# Editing a nanobody against the pilus assembly protein PilP

The surface at issue on PilP, a type IV pilus assembly protein from Rhodobacterales, is built mostly of beta strands, with a few loop residues alongside. Alanines and glycines keep much of it low in relief, and among them stand larger hydrophobic, polar and charged side chains. The binder is a nanobody of 124 residues. All structures and binding effects described here are predicted by computation, and none is a laboratory measurement.

The target sequence, which may represent one domain of the protein, is: MAESQTPKNVADTATIRAEIDLRRLSLLGVMGTEENPSALLRLPSGETAKVEPGTQVGRQVVAAIDDRGLALADHTGRTTWIQMPETRRGS

The starting nanobody is: QVQLVESGGGSVQAGGSLRLSCAASGSTSSIKTMAWFRQAPGKGREGVAVIGSTPLYADAVKGRFTISQDNAKNTLYLQMNSLKPEDTAMYYCAATHHRLTFPNQIYPGLFAYWGQGTQVTVSS

In silico complex, binder last:
């Protein structure tokens, strides 16, 4: 994890309500415990946000976090998984 | 692969009870979370209950429905008491490999395996 990307200027549980392009989100890391997981996202703006299950991200909500990734769900229940990048690209 | 088979559906009068069962087979050791969903005509599939580390229930069924699971035997149950006509729906068992920490809602897109469903009909 390069700069650890702990967000200095974003609250660690802030609700992110602006509509955002989910294809431009990236998952920087997963942290916390299995019972209280959290994740670090890079938003399309370039900002880093700390999120947990229940946090709103655009019009989506964080529906799950595990050691491999984070799921976002919309109001219809459709989910999009965002995976941790592999440490070896292209492998 | 995981296969899920529901049973126990049927018709009852309002106020009655039913117990649904879901038998899981196949590669079941990889299942981390199981749940019950339901779908009424003209509506989307909605979460009813999830067994996980702490059971979670939809508000509409709290106090009336109880989710349970035999110890490592891969059978999930839903005890449904004080049934109402609004509970009429096709009930589905679902399973996922993900360990989930749920907010207030149970999202169907998190579940990879689904049964065929069992119909529950509650008449006035």
């Amino acid at each position: 994890m390069a700069e650890s990307q702990t967000p200095k200027n974003v609250a660690d549980t802030a609700t992110i309500r602006a509509e955002i392009d989910l294809r431009r989100l990236s998952l920087l890391g997963v942290m916390g415990t299995e019972e209280n997981p959290s994740a670090l996202l890079r938003l399309p703006s370039g900002e880093t946000a700390k999120v947990e299950p229940g946090t709103q991200v655009g019009r989506q909500v964080v529906a799950a976090i595990d050691d491999r990734g984070l799921a976002l769900a919309d109001h219809t229940g459709r989910t999009t998984w965002i995976q941790m990048p592999e440490t070896r690209r292209g492998s | 692969q995981v296969q899920l088979v529901e049973s126990g559906g049927g018709s009852v009068q309002a106020g009655g009870s039913l117990r649904l069962s879901c038998a899981a087979s196949g590669s079941t050791s990889s299942i981390k979370t199981m749940a019950w969903f339901r779908q009424a005509p003209g509506k989307g599939r909605e979460g009813v209950a999830v067994i996980g580390s702490t059971p979670l229930y939809a508000d509409a069924v709290k106090g009336r429905f109880t989710i349970s699971q035999d110890n490592a035997k891969n059978t999930l149950y839903l005890q449904m008491n004080s049934l109402k006509p609004e509970d009429t729906a096709m009930y589905y068992c679902a399973a996922t490999h993900h360990r989930l920490t749920f907010p207030n809602q149970i999202y169907p897109g998190l579940f990879a395996y689904w049964g065929q469903g069992t119909q529950v009909t509650v008449s006035s």

Residues are numbered sequentially along each chain, without an antibody numbering scheme. Each candidate is made from, and compared with, the best design so far, called the parent. The first parent is the starting nanobody, whose position on the target is uncertain.

Candidate 1. If Arg99His is introduced into the binder's third hypervariable loop, CDR3, the predicted verdict for binding is essentially no change. A long, positively charged side chain gives way to a shorter ring that is mostly neutral. Neither version is placed reliably on the target, so the tie says little about which chemistry the position prefers. The parent keeps Arg99.

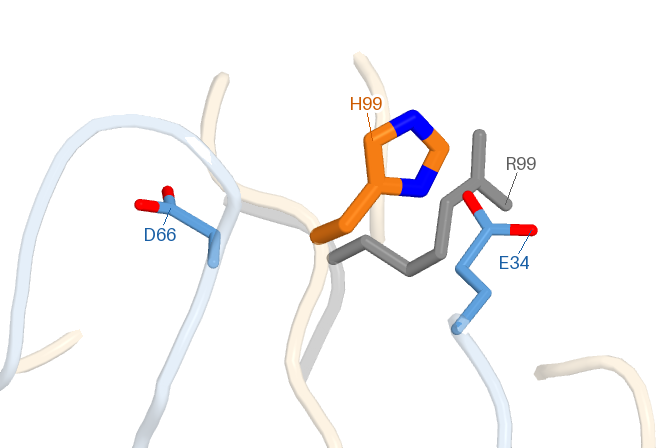
Arg99His in the binder is shown with target Glu34 and Asp66, with the old side chain gray, the new one orange and the target's residues blue. In every panel, a dashed line is a polar contact in that particular model; a bond that most other predictions lack is treated as absent in the text.

Candidate 2. Under Tyr107Thr, also in CDR3, the computed affinity moves downward. Threonine retains a hydroxyl group but lacks the reach and flat face of the aromatic ring. With both complexes uncertain, no particular lost contact can be blamed, though a hydroxyl alone seems an inadequate substitute. The edit is dropped.

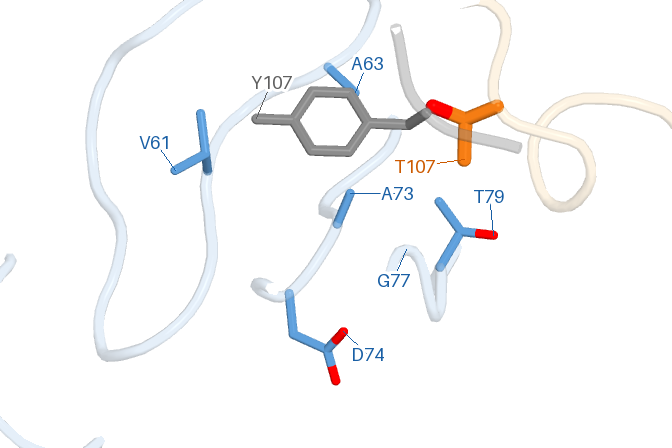
Tyr107Thr in the binder is shown with target Val61, Ala63, Ala73, Asp74, Gly77 and Thr79.

Candidate 3. Introduced into the binder, Tyr107Ala gives a predicted affinity that is compromised. The side chain shrinks to a methyl group, and the binding geometry remains unresolved. A small nonpolar residue thus fails as the small polar one does, which suggests that the size or shape of tyrosine matters. Tyr107 stays.

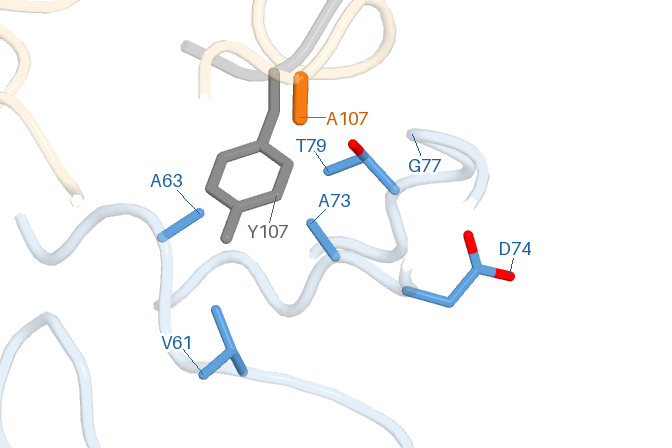
Tyr107Ala in the binder is shown with target Val61, Ala63, Ala73, Asp74, Gly77 and Thr79.

Candidate 4. Modelled binding by the variant carrying Thr101Val and Tyr107Ile trails that of the parent. The first edit swaps a hydroxyl for a methyl with little change in shape, and the second replaces the ring with a branched aliphatic group. There are no dependable contacts to separate these two CDR3 changes, and both are discarded.

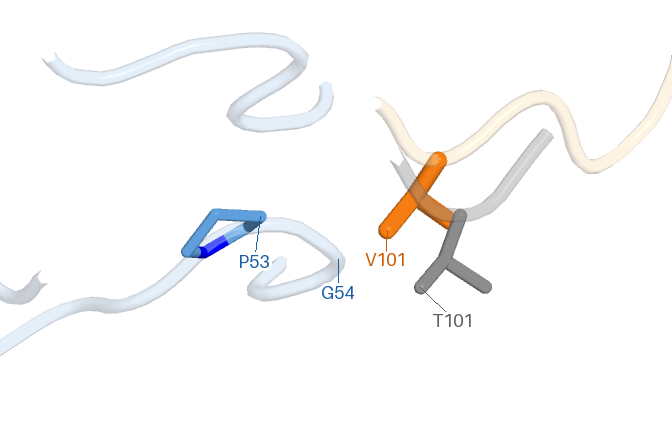
Thr101Val in the binder is shown with target Pro53 and Gly54, with the old binder laid onto the new pose.

Candidate 5. If Leu100Glu and Leu110Trp are introduced together, the computed verdict for binding is impairment. One CDR3 leucine becomes an acid, which is costly to bury, and the other becomes a bulky double ring. Either could be responsible, and the model offers no firm arrangement from which to judge. The parent retains both leucines.

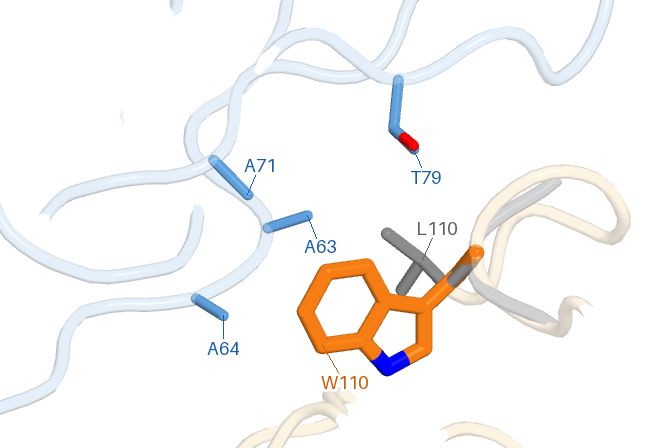
Leu110Trp in the binder is shown with target Ala63, Ala64, Ala71 and Thr79, with the old binder laid onto the new pose.

Candidate 6. Under Tyr107Leu with Leu110Val, the expected affinity falls. Both positions remain hydrophobic, but each loses volume. The nanobody still has no settled place on PilP, so a loss of packing surface is only a conjecture. Neither edit is kept.

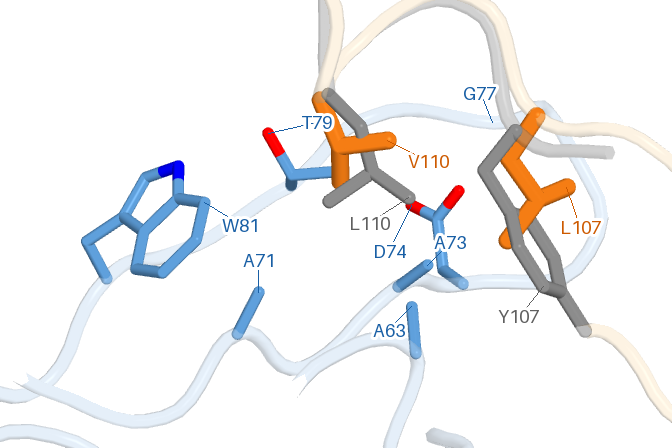
Leu110Val and Tyr107Leu in the binder are shown with target Ala63, Ala71, Ala73, Asp74, Gly77, Thr79 and Trp81.

Candidate 7. Introduced as a pair, Tyr107Pro and Leu110Pro give a predicted affinity below the parent's. Each proline removes a backbone hydrogen-bond donor and restricts the shapes that CDR3 can adopt, while displacing a larger side chain. The uncertain structures cannot distinguish these effects. The parent stands.

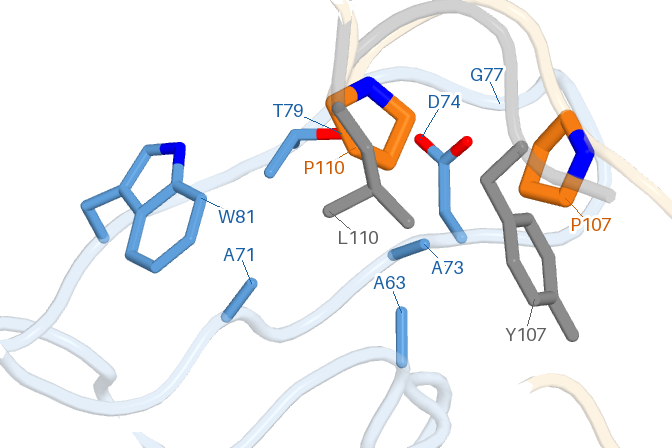
Tyr107Pro and Leu110Pro in the binder are shown with target Ala63, Ala71, Ala73, Asp74, Gly77, Thr79 and Trp81.

Candidate 8. Computed binding by the Tyr107Arg variant falls behind that of the parent. Arginine is large, but it is also flexible and charged, so size alone apparently does not replace the ring. Again there are no trustworthy contacts to confirm the reason, and the edit is rejected.

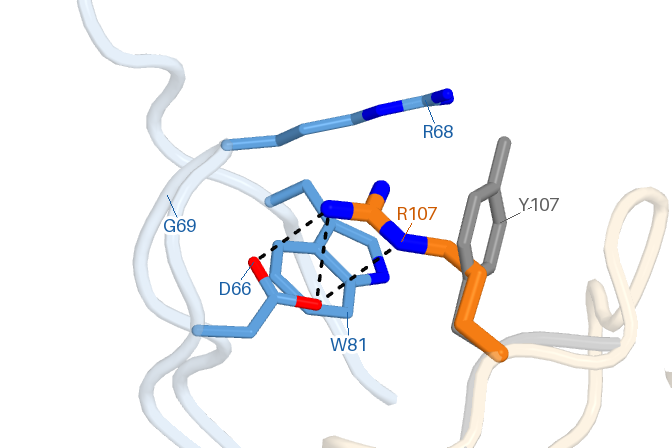
Tyr107Arg in the binder is shown with target Asp66, Arg68, Gly69 and Trp81, with the old binder laid onto the new pose.

Candidate 9. If Ser53Ala in CDR2 and Pro103Gly in CDR3 are introduced, the predicted verdict for binding is improvement. Unlike its parent, this candidate takes up a well-defined position on the target. Binder Ala53 rests against target Glu34, while binder Gly103 only grazes target Pro53, Gly54 and Ala63. Glycine frees a backbone that proline constrains and supplies an amide hydrogen, which may let CDR3 settle against the strands. The credit cannot be divided between the two edits, and both pass into the new parent.

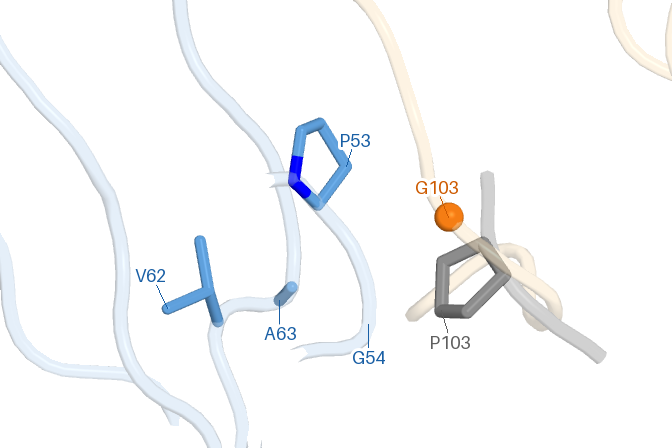
Pro103Gly in the binder is shown with target Pro53, Gly54, Val62 and Ala63.

Candidate 10. Under Thr101Trp with Tyr107Leu, the modelled affinity moves sharply downward. In the parent, binder Thr101 hydrogen-bonds to the backbone of target Glu34, lies against Pro37 and makes a backbone-to-backbone hydrogen bond with Ile65. Binder Tyr107 covers target Ala63, Ala73, Gly77 and Thr79. Tryptophan lacks the threonine hydroxyl and may crowd its site, while leucine offers less surface than tyrosine. The complex loses its definition, through either edit or both, and the parent is retained.

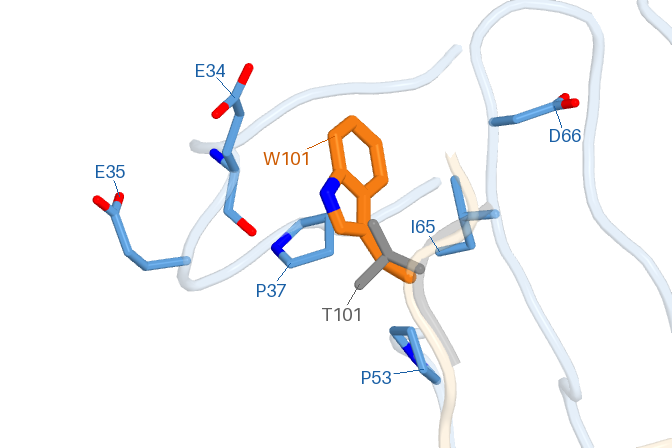
Thr101Trp in the binder is shown with target Glu34, Glu35, Pro37, Pro53, Ile65 and Asp66.

Candidate 11. Introduced into CDR3, Arg99Asp and Gln105Lys give a predicted affinity that is severely compromised. The parent's Arg99 leans on target Glu34 and forms a salt bridge with it, whereas its Gln105 merely brushes target Ala63. The candidate has no dependable binding mode. Placing an acid beside Glu34 is a plausible cause, and charge repulsion would fit the earlier tolerance of histidine, although that comparison involves uncertain structures. The lysine may also contribute, and neither edit is carried forward.

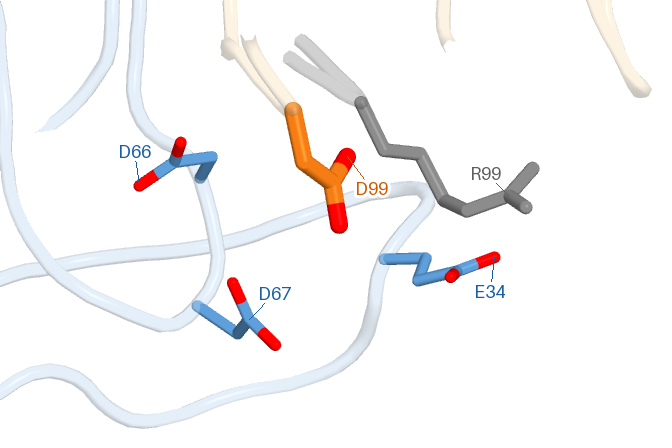
Arg99Asp in the binder is shown with target Glu34, Asp66 and Asp67, with the variant laid onto the earlier design's pose.

Candidate 12. Predicted binding by the Leu100Tyr variant far surpasses that of the parent. The old and new CDR3 side chains pack against the same target residues: Ala64, Asp66 and Trp81. Elsewhere, binder Leu110 loses its contact with Trp81. Because the partners at position 100 are unchanged, their identity does not explain the gain. A reasonable inference is that the broad ring fits better beside the tryptophan, with a hydroxyl suited to the polar surroundings of the aspartate. This candidate becomes the parent.

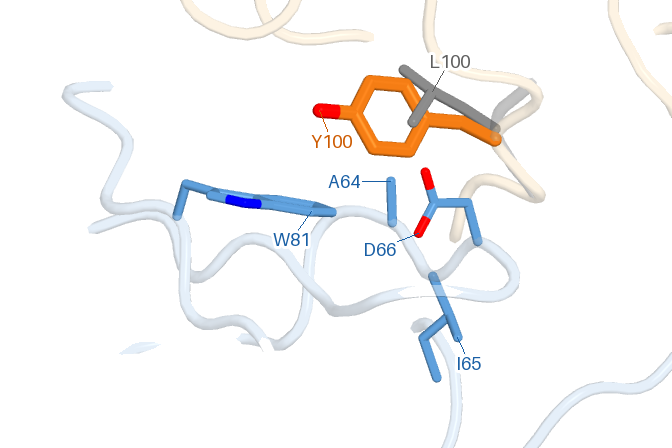
Leu100Tyr in the binder is shown with target Ala64, Ile65, Asp66 and Trp81.

Candidate 13. If Tyr107Met is introduced, the computed verdict for binding is severe impairment. The parent's ring spreads over target Ala63, Ala73, Gly77 and Thr79, but with methionine the nanobody can no longer be placed with confidence. Such small target residues leave a shallow surface that a rigid, flat ring probably covers better than a flexible chain. That reading fits the threonine, alanine and arginine results, as well as the pairs containing isoleucine, leucine or proline here. Tyr107 is kept.

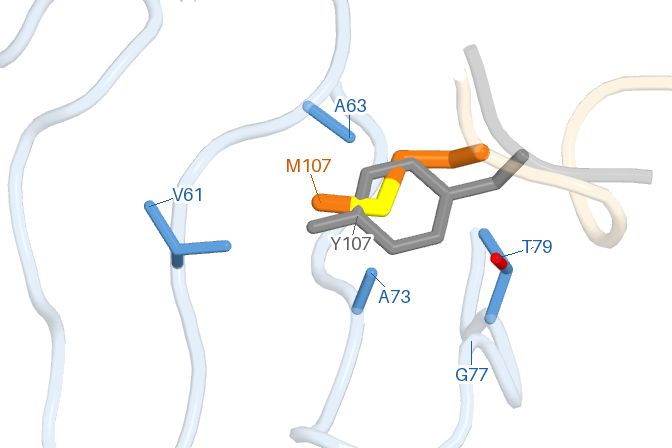
Tyr107Met in the binder is shown with target Val61, Ala63, Ala73, Gly77 and Thr79.

Candidate 14. Under Pro55Thr in CDR2 and Gly109Asp in CDR3, the expected affinity moves upward. Binder Gly109 offers only a backbone hydrogen bond to target Thr79, whereas Asp109 packs against that residue and hydrogen-bonds to both its backbone and its side chain. Binder position 55 makes no persistent target contact in either form, but neighbouring Thr54 now meets target Glu35. Binder Arg99 gives up its packing against Glu34, and binder Tyr107 its packing against Thr79. The aspartate provides the more direct explanation, yet a shift in CDR2 may also help. Both edits enter the parent.

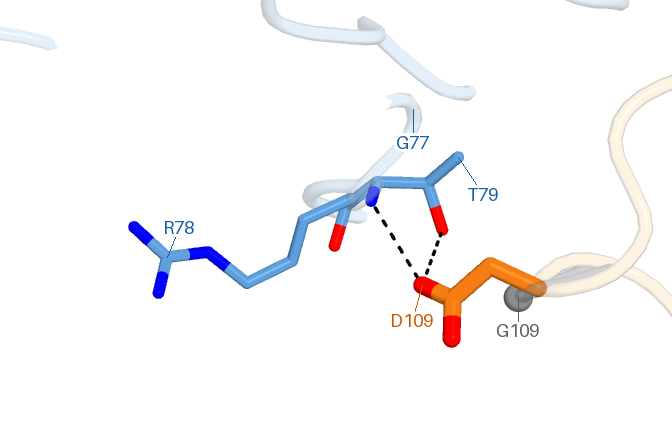
Gly109Asp in the binder is shown with target Gly77, Arg78 and Thr79.

Candidate 15. Introduced together into CDR3, Phe102His and Asp109Val give a modelled affinity far below the parent's. Binder Phe102 lies against target Ala64, a nonpolar contact that the smaller, more polar histidine may serve poorly. The valine side chain cannot reproduce the hydrogen bonds from binder Asp109 to target Thr79. No clear interface remains, and the loss cannot be assigned to one edit. Both are discarded.

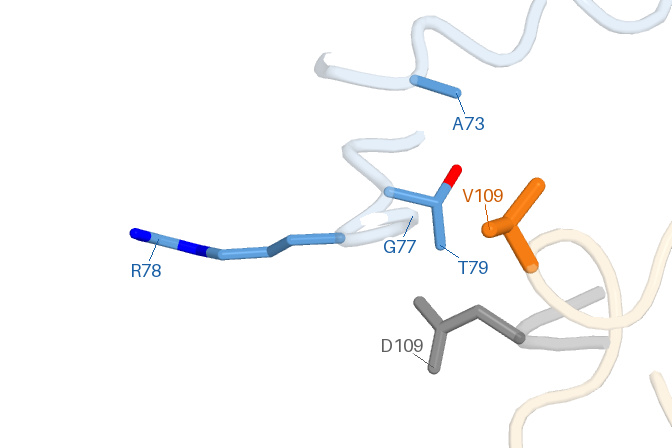
Asp109Val in the binder is shown with target Ala73, Gly77, Arg78 and Thr79.

Candidate 16. Computed binding by the Gly103Leu variant trails that of the parent by a wide margin. In this parent, Gly103 of CDR3 makes a backbone-to-backbone hydrogen bond with target Ala63; with leucine, the placement of the whole binder becomes doubtful. So close an approach probably needs the small size or backbone freedom of glycine, a view consistent with the poorly defined complexes that carry proline here. The parent keeps Gly103.

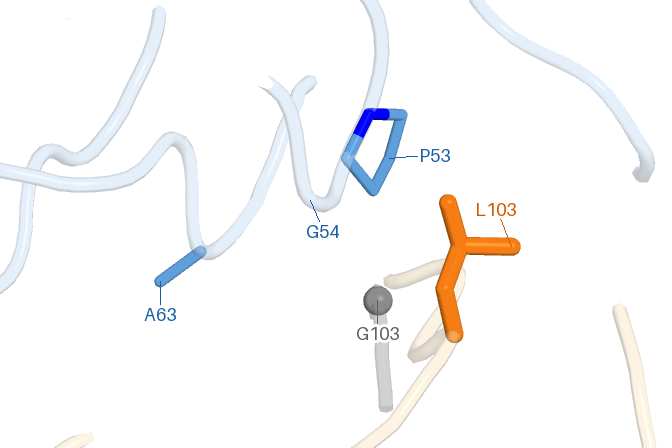
Gly103Leu in the binder is shown with target Pro53, Gly54 and Ala63.

The best design overall is candidate 14, which carries Ser53Ala, Pro55Thr, Leu100Tyr, Pro103Gly and Gly109Asp. It is predicted to bind far better than the starting nanobody, and its modelled interface is well defined.

Its sequence is: QVQLVESGGGSVQAGGSLRLSCAASGSTSSIKTMAWFRQAPGKGREGVAVIGATTLYADAVKGRFTISQDNAKNTLYLQMNSLKPEDTAMYYCAATHHRYTFGNQIYPDLFAYWGQGTQVTVSS

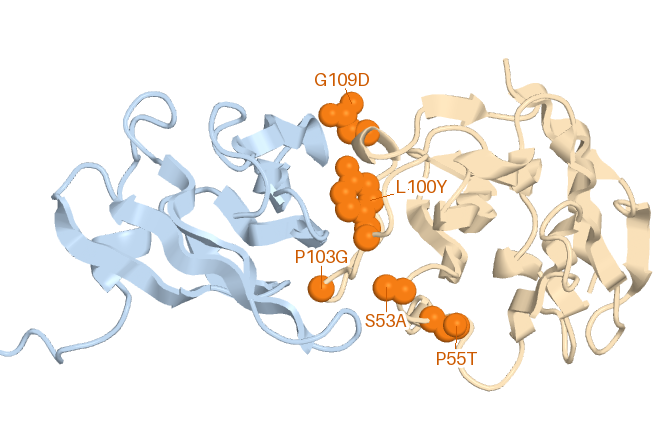
The whole final complex is shown with the target pale blue, the binder pale orange and the side chains that differ from the start as orange spheres.

On this surface of PilP, the predictions favor a CDR3 that lies close to the strands, with backbone hydrogen bonds from binder Thr101 to target Ile65 and from binder Gly103 to target Ala63. Aromatic side chains provide much of the packing. The strongest evidence is for binder Tyr100, against target Ala64, Asp66 and Trp81, and binder Tyr107, over target Ala63, Ala73 and Gly77. Binder Phe102 adds a contact with Ala64, though it is never tested alone.

Polar partners complete the favored arrangement. Binder Arg99 forms a salt bridge with target Glu34, and the small hydroxyl-bearing Thr101 bonds to that residue's backbone while touching target Pro37 and Pro53. Binder Asp109 hydrogen-bonds to target Thr79, on which binder Leu110 also packs. Binder His98, which is never edited, bonds to target Asp66 and rests on Trp81. From CDR2, binder Ala53 and Thr54 meet target Glu34 and Glu35.

The predictions argue most clearly against replacing the binder's tyrosine at 107 with a small or flexible side chain, and against bulk at 103. With less certainty, because the evidence comes from paired edits, they also disfavor proline at 103, an acid at 99 or 100, a large ring at 101, and a side chain at 109 that cannot form hydrogen bonds.